CutA is a divalent-cation tolerance protein from Gammaproteobacteria, and the binder here is an antibody Fv.

Target: MTDAILVLCTCPDEASADLICEQLLDRRLAACINQLPGLTSVYRWQGKTERAREIQLIIKSRQPLFAELERCILAHHPYQVPEILAIPASQGHQAYLDWLTQETS

Starting design: VH: QVHLQQSGAELLRPGTSVKMSCKASGYTSDSFTIGWTKQRPGHGLEWIGDINMKNGLKNYNEKFKGKATLTADKSSSTAYMQFSSLTSEDSAIYYCARGEWLGKHLLGYSYWGQGTSVTVSS VL: DIILTQDELSNPVTSGESVSISCRSSKSLDEDGIKAELNWFLQRPGQSPQLLIYLVSDRFSGVSDRFSGSGSGTDFTLEISRVKAEDVGVYYCQQSESKPKTFGGGTKLEIK

This is the structural model for those sequences.
């Protein structure tokens, strides 16, 4: 059993994504963050369907850190209601999981 | 009510610098951006740059990079713009304006300050 | 830089008439169904600019439904129905799609 999580978070631009990545890594709240550009998001906002260009963050962290990770993202994220969703990892390569724990301790 | 209060008019000599302020108040989200524009008589509006008051991220019009310096004091909800090496071409009215995020879009500048008149005389 | 071109109105407008103000962009401001970040402002004589329309067509809070925006690609329009004396001023379009943000040159509305 591992306490590793993937946290999904989307950003409006590279500057916001880079800032959030920097803050999470510097505070050791994540070990690695993927930035996937080219995302088109389709969503409902105030009764309308909206479309926007985004960057997907996939944040590699651990469950005990989620509350502090969430507070850190909220402190820097430009949106009123940012996406912050955690997915538990059911399994992982043990050496990677050991590294993840080491870099978030 | 959202309100932006700008610092008073400035009379300055060429080669000096000036620092203007823009204080935001009101009952709104604490996630907003303060943008700055220049307006000279007979000229339209020219965007200088903006600063996010929550996270400090800055964007500059390349034309003003090195000329303008944007800073913010989050605790007082005050943004500042400093111009260096003033010339007569810097004589203008400078506006600050507040933009907010609605959903995944930055709302255009929804609230404007009253403007700061800067006059650079020989 | 994206250049926004606004035409002049040829004559003062009669109160109660409708008027269209155009804004042409040097580059397309939208793609893939994502609305352009194209805004409209009014600057009344001696006042700061005020936001009327954002995202091409969305009316800002408190703005009269006499104002409507439309367009796509490079061509955008502000329509003002039943023009009133309070509508006098200079109208600017402004884009935030690409840095630097730019304004159109303005269109002056006068009432005879």
């Amino acid at each position: 059993m591992t306490d590793a999580i993937l946290v999904l978070c989307t950003c409006p631009d590279e500057a916001s994504a880079d800032l959030i990545c920097e803050q999470l890594l510097d505070r050791r709240l994540a070990a690695c963050i993927n930035q996937l550009p080219g995302l088109t998001s389709v969503y409902r906002w105030q009764g309308k369907t909206e479309r926007a260009r985004e960057i997907q963050l996939i944040i590699k962290s651990r469950q005990p850190l989620f509350a502090e990770l969430e507070r850190c993202i909220l402190a820097h994220h430009p949106y009123q209601v940012p996406e912050i969703l955690a997915i538990p990892a059911s399994q992982g390569h043990q050496a990677y999981l050991d590294w993840l724990t080491q870099e978030t301790s | 009510q959202v309100h932006l209060q700008q610092s008073g008019a400035e009379l300055l000599r060429p080669g000096t610098s000036v620092k203007m302020s823009c204080k935001a108040s009101g009952y709104t989200s604490d996630s907003f951006t303060i943008g700055w524009t220049k307006q000279r008589p007979g000229h339209g509006l020219e965007w200088i740059g903006d600063i996010n008051m929550k996270n400090g991220l800055k964007n500059y019009n390349e034309k003003f990079k090195g000329k303008a310096t944007l800073t913010a004091d989050k605790s007082s909800s005050t943004a500042y713009m400093q111009f260096s090496s003033l010339t007569s071409e810097d004589s203008a009215i400078y506006y600050c304006a507040r933009g907010e995020w609605l959903g995944k879009h930055l709302l255009g500048y929804s609230y404007w300050g009253q403007g700061t008149s800067v006059t650079v005389s020989s | 830089d994206i250049i926004l071109t606004q035409d002049e109105l040829s004559n003062p407008v009669t109160s109660g008439e409708s008027v269209s103000i155009s804004c042409r962009s040097s580059k397309s401001l939208d793609e893939d169904g994502i609305k352009a970040e194209l805004n409209w402002f009014l600057q009344r004589p001696g006042q700061s600019p005020q936001l009327l329309i954002y995202l091409v067509s969305d009316r800002f809070s408190g703005v009269s439904d006499r104002f409507s925006g439309s367009g796509s690609g490079t061509d955008f329009t502000l329509e003002i129905s039943r023009v009133k004396a309070e509508d006098v001023g200079v109208y600017y379009c402004q884009q935030s799609e690409s840095k630097p943000k730019t304004f159109g040159g303005g269109t002056k509305l006068e009432i005879k």

The site spans strands carrying Tyr43, Trp45 and Arg51 to Glu54, helical patches around Leu19 and His76, and loops bearing Pro12, Pro78 and Tyr79. Antibody residues are prefixed H: or L: and numbered sequentially along each chain; target residues have no prefix. All structures and binding outcomes come from computation, not measurement. Each trial is compared with the template, the best design so far.

## Does arginine suit H:101?

With H:p.Trp101Arg, predicted affinity is about the same, and the template stays. In this CDR-H3 position, both residues rest against Pro12, Pro78 and Tyr79, so arginine's long stem seems able to replace the ring. A new salt bridge to Asp13 brings no net gain.

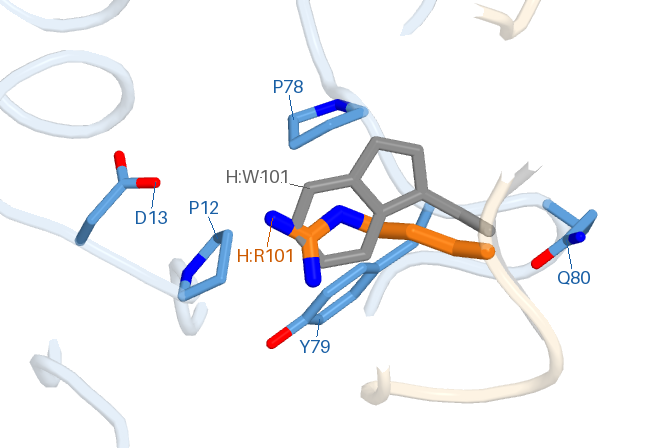
H:p.Trp101Arg near Pro12, Asp13 and Tyr79, with the old side chain gray, the new one orange and target residues blue. Here and below, any dashes link polar atoms that lie close in one sampled model; the description keeps to bonds found in a majority of the models.

## What do three larger residues do?

Together, H:p.Ser31Asn, H:p.Lys104Trp and L:p.Gly33Ala rank worse and are dropped. H:Asn31 keeps the hydrogen bond to Pro78's backbone, and L:Ala33 adds contact with Arg51. Tryptophan, however, cannot replace lysine's salt bridge to Glu54, and neighboring H:His105 lets go of Arg51 and Ala52. Those losses are plausible causes, though no swap is isolated.

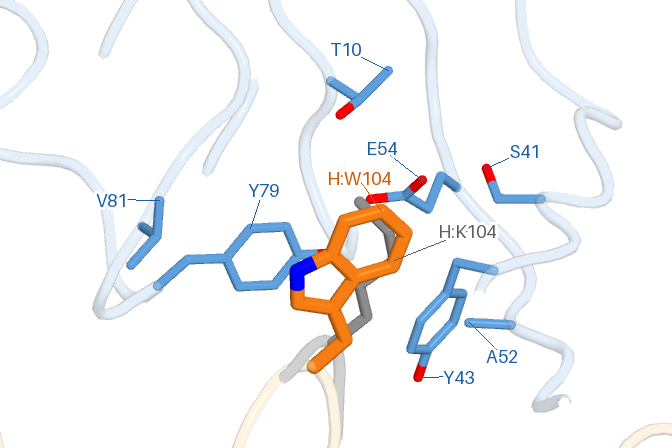
H:p.Lys104Trp beside Tyr43, Glu54 and Tyr79.

## Is there room for a ring at H:103?

H:p.Gly103Phe is a better predicted binder and becomes the template. Glycine only grazes the target's aromatic residues here, whereas phenylalanine settles against Tyr43 and Trp45. Covering these rings probably outweighs the loss of a backbone hydrogen bond from H:Lys104 to Tyr43.

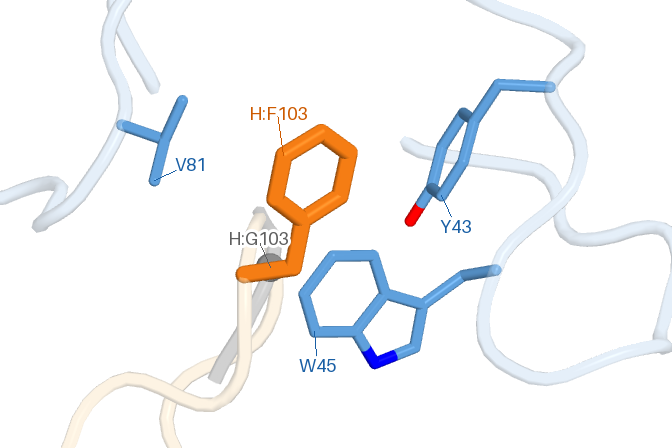
H:p.Gly103Phe with Tyr43, Trp45 and Val81.

## What about two arginines and an isoleucine?

The combination of H:p.Leu57Ile, H:p.Trp101Arg and H:p.His105Arg ranks better, and all three swaps enter the template. H:Ile57 covers Ala15 and Leu19 as leucine did, and H:Arg105 preserves the contact with Ala52 and the hydrogen bond to Arg51's backbone. H:Arg101 keeps Pro12 and Tyr79 but loses Pro78 and Gln80. These contacts do not explain the gain, and no single swap can take credit.

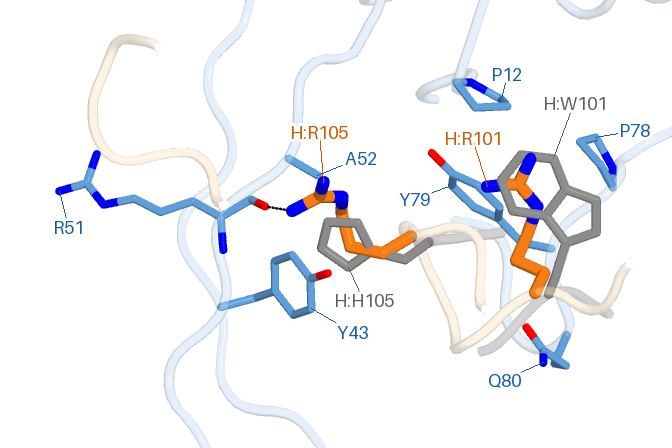
H:p.Trp101Arg and H:p.His105Arg near Pro12, Arg51, Ala52 and Tyr79.

## Can threonine stand in at H:104?

Predicted affinity is far lower with H:p.Lys104Thr, which is discarded. Threonine hydrogen-bonds to Tyr43 but gives up Tyr79 and the Glu54 salt bridge, while H:Arg105 loses Arg51 and Ala52. New hydrogen bonds from the loop to Gln80 do not compensate. Lysine's particular combination of reach and charge seems to hold this loop in place.

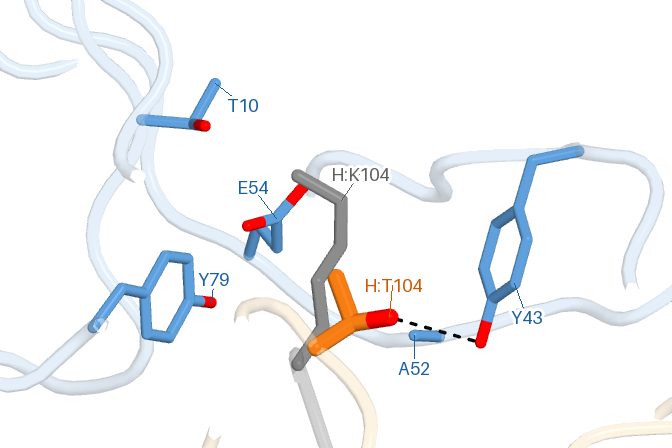
H:p.Lys104Thr among Tyr43, Ala52, Glu54 and Tyr79.

## Does acid length matter at L:31?

L:p.Glu31Asp ranks about level, leaving the template unchanged. The shorter acid still forms the salt bridge from CDR-L1 to Arg53, which suggests that either length serves. Next door, L:Asp32 gains contact with Thr40 without evident benefit.

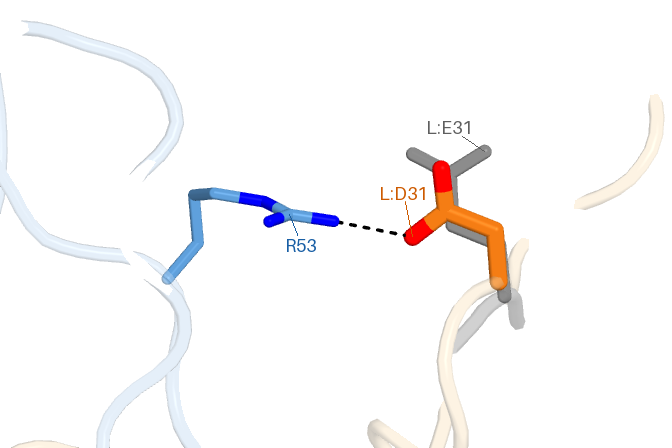
L:p.Glu31Asp beside Arg53.

## What if both interface lysines change?

H:p.Ser31Val, H:p.Lys54Asp and H:p.Lys104Gly give a far poorer predicted binder and are set aside. The complex cannot be modelled reliably, so the new contacts are unknown. In the template, H:Lys54 bonds to the backbone of Leu74 and His77, and H:Lys104 pairs with Glu54. Removing both may cost two anchors at once.

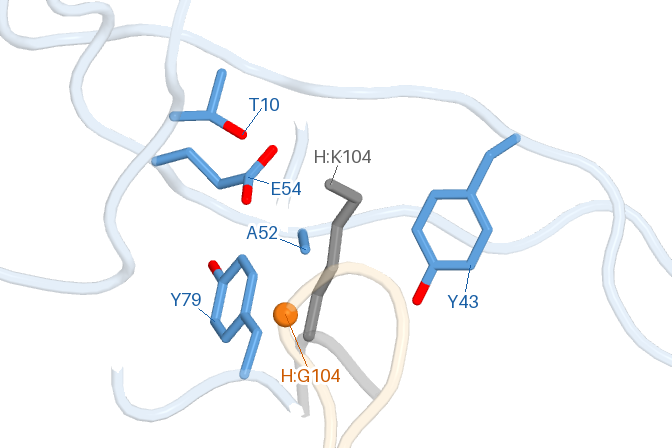
H:p.Lys104Gly with Tyr43, Glu54 and Tyr79.

## How does threonine fare at H:101?

H:p.Arg101Thr is inferior by the score, so arginine stays. Threonine still touches Tyr79 but no longer Pro12, and H:Lys104 loses Ala52. Both tryptophan and arginine can span Pro12 and Tyr79, which suggests that size matters more than charge here.

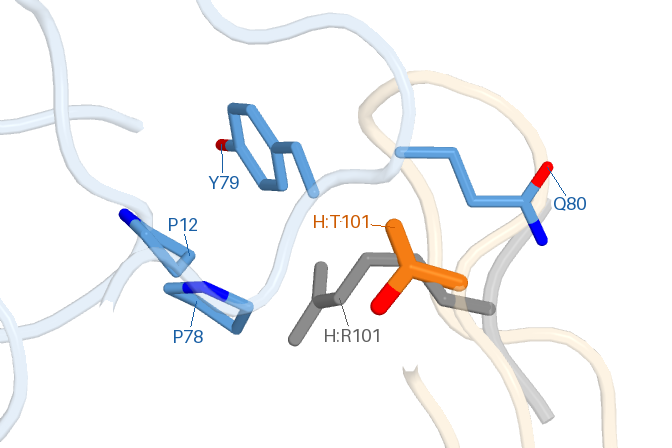
H:p.Arg101Thr near Pro12, Pro78 and Tyr79.

## Do serines suit CDR-H2?

The design with H:p.Ser31Ile, H:p.Lys54Ser and H:p.Asn55Ser ranks far worse and is rejected. H:Ile31 trades its hydrogen bond for packing against Pro78 and Gln80. The two serines lose the bonds to the backbone of Leu74, His76 and His77, and hardly reach the target. They are probably too short to grip this helix end, although the swaps are not tested separately.

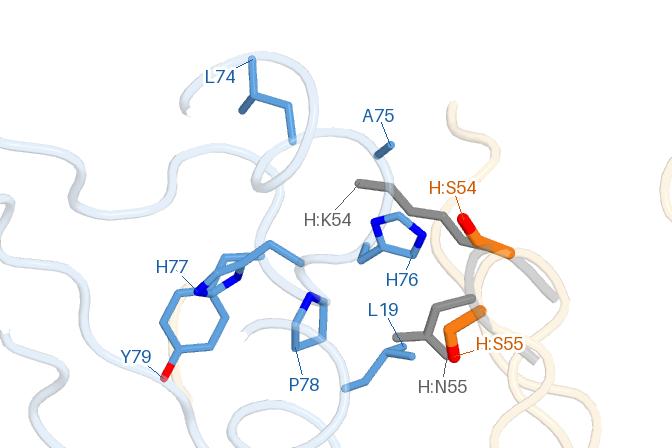
H:p.Lys54Ser and H:p.Asn55Ser near Leu19, Leu74, His76 and His77.

## What does proline do at L:36?

L:p.Ala36Pro makes little difference to predicted affinity and is not kept. Neither residue makes lasting contact with the target, and the loop apparently tolerates proline's stiffer backbone.

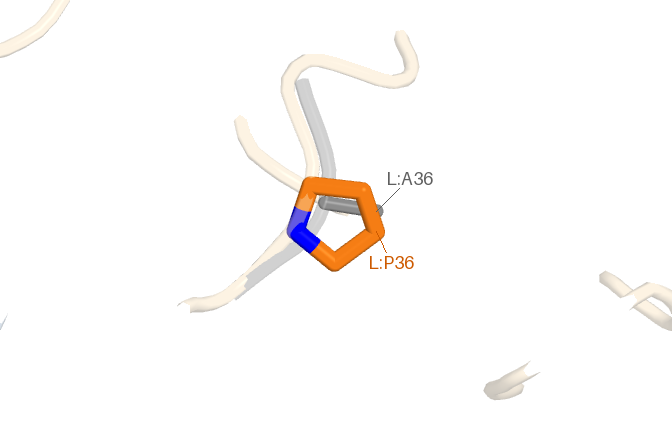
Close-up of L:p.Ala36Pro, with no target residue near enough to draw.

## What about changing CDR-H2 and CDR-L1 together?

H:p.Asn52His, H:p.Met53Pro and L:p.Glu31Asp rank about the same as the template, which stands. H:52 only brushes Pro78 in either form, and H:53 stays clear of the target. The salt bridge from L:31 to Arg53 survives. L:Asp32 adds contact with Thr40 and a salt bridge to Arg51, but extra polar contacts again bring no net gain.

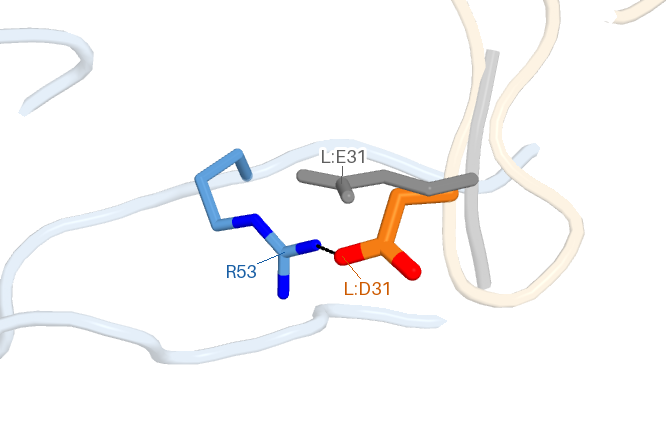
L:p.Glu31Asp next to Arg53.

## How do more polar side chains fare?

With H:p.Ile57Tyr, L:p.Gly33Glu and L:p.Ile34Thr, predicted affinity is much lower, and none is retained. H:Tyr57 still covers Ala15 and Leu19, while L:Glu33, like glycine, scarcely meets Arg51. L:Thr34 gains a hydrogen bond to Arg53 but gives up isoleucine's packing on Thr40, Ala52 and Arg53.

H:Arg105 also turns toward Glu50, and both it and L:Asp32 lose their hydrogen bonds to Arg51. A loosened hold on this strand is a plausible cause, though any of the swaps could contribute.

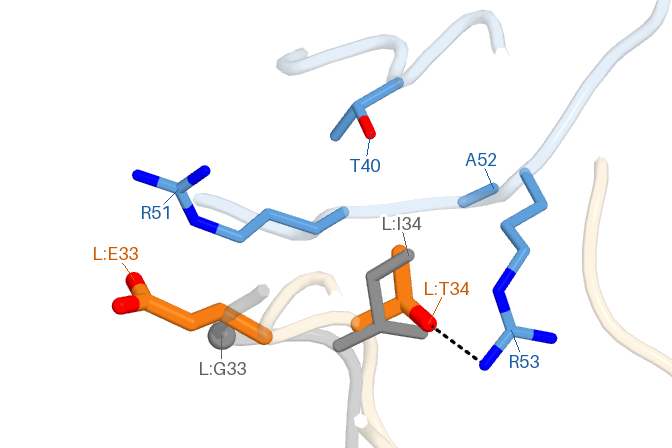
L:p.Ile34Thr and L:p.Gly33Glu near Thr40, Arg51, Ala52 and Arg53.

## What does a triple swap in CDR-H3 do?

H:p.Arg101Val, H:p.Phe103Leu and H:p.Arg105Tyr are far inferior by the score, so the template holds. No dependable binding arrangement emerges. The trial removes both arginines and the ring that lies against Tyr43, Trp45 and Val81, and their separate costs cannot be told apart.

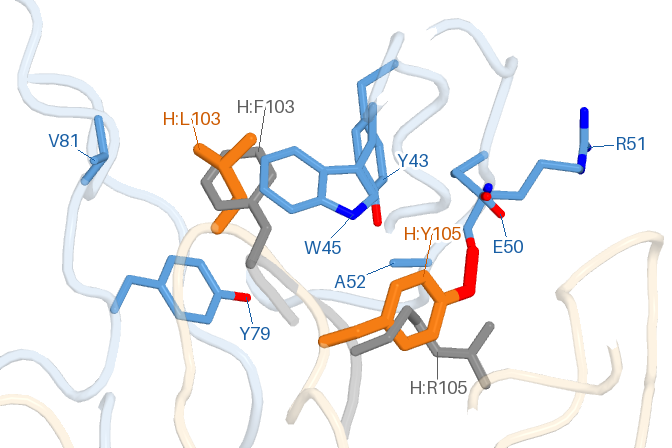
H:p.Arg105Tyr and H:p.Phe103Leu with Tyr43, Trp45, Arg51 and Ala52.

## Does a charge at H:28 matter?

H:p.Thr28Asp leaves the ranking essentially unchanged and is not adopted. This CDR-H1 position has no stable target contact before or after, so the added charge presumably finds nothing to attract or repel.

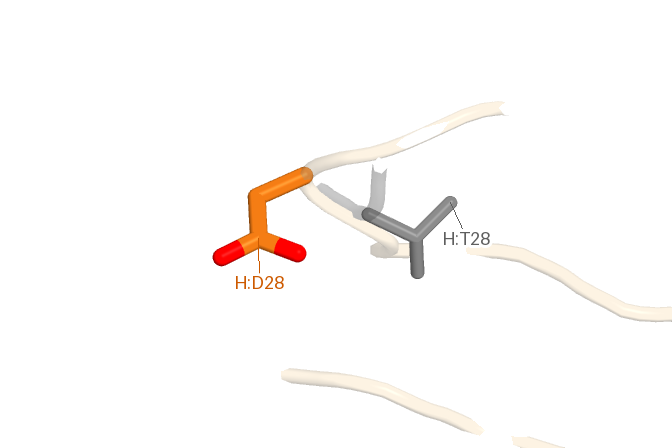
Close-up of H:p.Thr28Asp, with no target residue in drawing range.

## Is there room for a ring at H:55?

H:p.Asn55Tyr is a far poorer predicted binder, so asparagine remains. Tyrosine packs against Leu19, Ala75 and His76 but loses the hydrogen bond to His76's backbone. H:Lys54 also loses Leu74 and Ala75, and H:Ser31 its bond to Pro78. Asparagine's compact amide seems to fit a backbone bonding network that the ring disturbs.

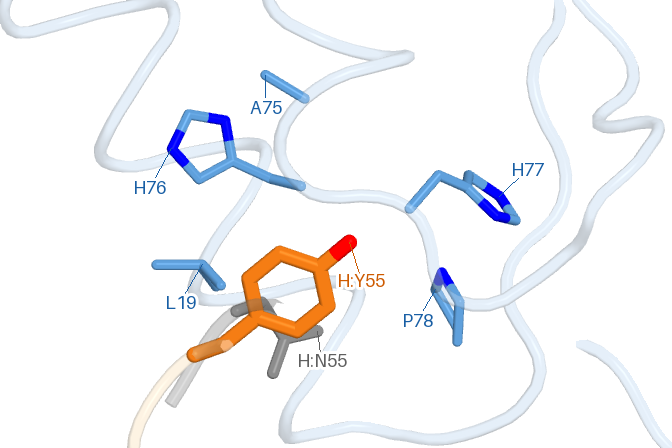
H:p.Asn55Tyr beside Leu19, Ala75 and His76.

## What does glycine do at H:31?

Predicted affinity holds about steady with H:p.Ser31Gly, and the template is unchanged. Serine's hydrogen bond to Pro78's backbone gives way to a glancing contact, suggesting that this bond contributes little.

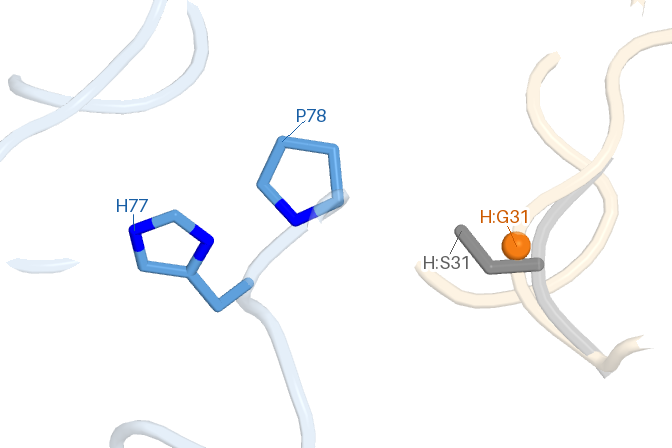
H:p.Ser31Gly near His77 and Pro78.

## And alanine at H:31?

H:p.Ser31Ala also ranks about level and is not carried forward. Alanine loses the Pro78 bond and keeps no regular target contact. Together with the glycine result, this suggests that the hydroxyl is dispensable.

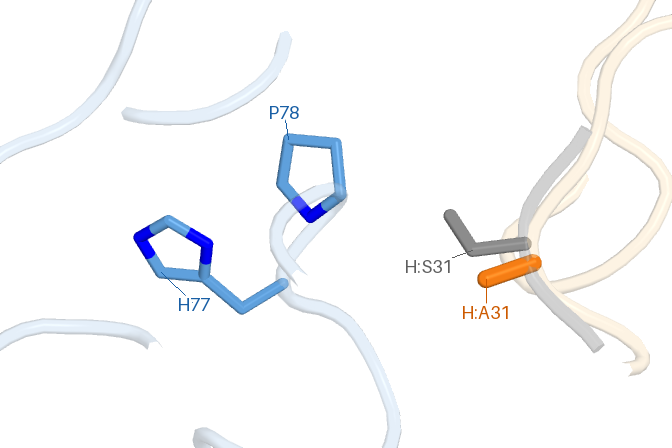
H:p.Ser31Ala near His77 and Pro78.

## What if the arginines sit elsewhere?

H:p.Arg101Ala, H:p.Lys104Arg and L:p.Ile34Arg rank far worse and are discarded. H:Ala101 loses Pro12, though it gains a backbone bond with Gln80. H:Arg104 keeps the Glu54 salt bridge and adds Glu83 and Thr10, but both it and H:Arg105 lose Ala52. L:Arg34 loses Thr40 and puts a positive charge beside Arg53. Repulsion and lost packing may outweigh the new bonds; whether arginine alone would serve at H:104 remains open.

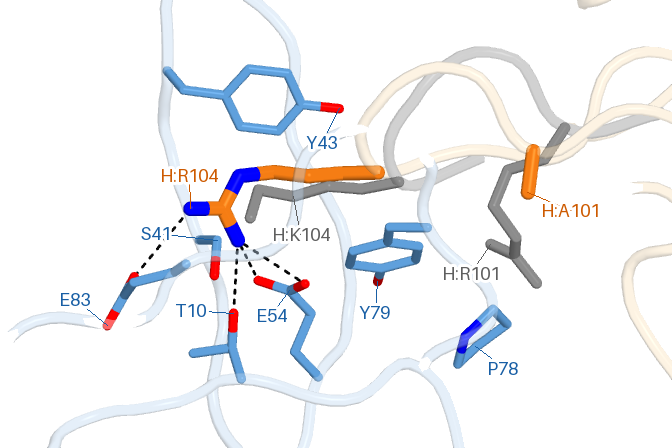
H:p.Lys104Arg and H:p.Arg101Ala near Tyr43, Glu54, Tyr79 and Glu83.

## What this target wants

The best design carries H:p.Leu57Ile, H:p.Trp101Arg, H:p.Gly103Phe and H:p.His105Arg. It is a far better predicted binder than the start, with a modelled interface of moderate confidence.

Final design: VH: QVHLQQSGAELLRPGTSVKMSCKASGYTSDSFTIGWTKQRPGHGLEWIGDINMKNGIKNYNEKFKGKATLTADKSSSTAYMQFSSLTSEDSAIYYCARGERLFKRLLGYSYWGQGTSVTVSS VL: DIILTQDELSNPVTSGESVSISCRSSKSLDEDGIKAELNWFLQRPGQSPQLLIYLVSDRFSGVSDRFSGSGSGTDFTLEISRVKAEDVGVYYCQQSESKPKTFGGGTKLEIK

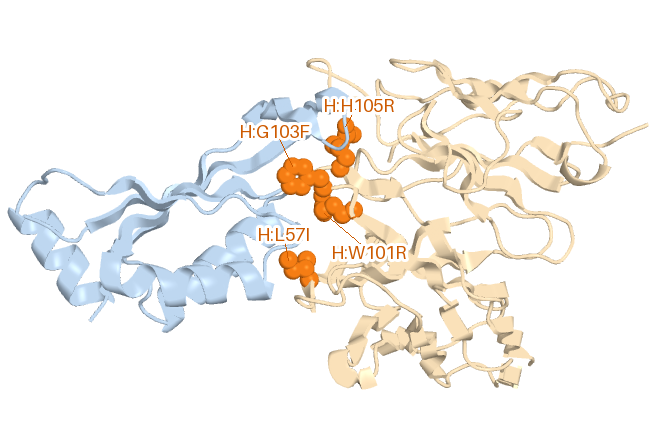
The final complex, with the target pale blue, the binder pale orange and side chains that differ from the start as orange spheres.

In CDR-H3, the predictions favor phenylalanine at H:103 against Tyr43 and Trp45, lysine at H:104 paired with Glu54, and a large side chain at H:101 spanning Pro12 and Tyr79. Arginine at H:105, bonded to Arg51's backbone, is supported only in combination.

In CDR-H2, they favor asparagine at H:55 for the backbone of His76. Grouped swaps also point to lysine at H:54 and an aliphatic residue at H:57 over Ala15 and Leu19. In CDR-L1, the favored design faces Arg53 with acids at L:31 and L:32 and packs isoleucine at L:34 along the strand.

The predictions argue against threonine at H:101 or H:104, tyrosine at H:55 and, less certainly, polar or positive residues at L:34. H:28, H:31 and L:36 tolerate the single swaps tried. Extra hydrogen bonds and salt bridges offer little predicted benefit when they come at the cost of existing packing and backbone contacts.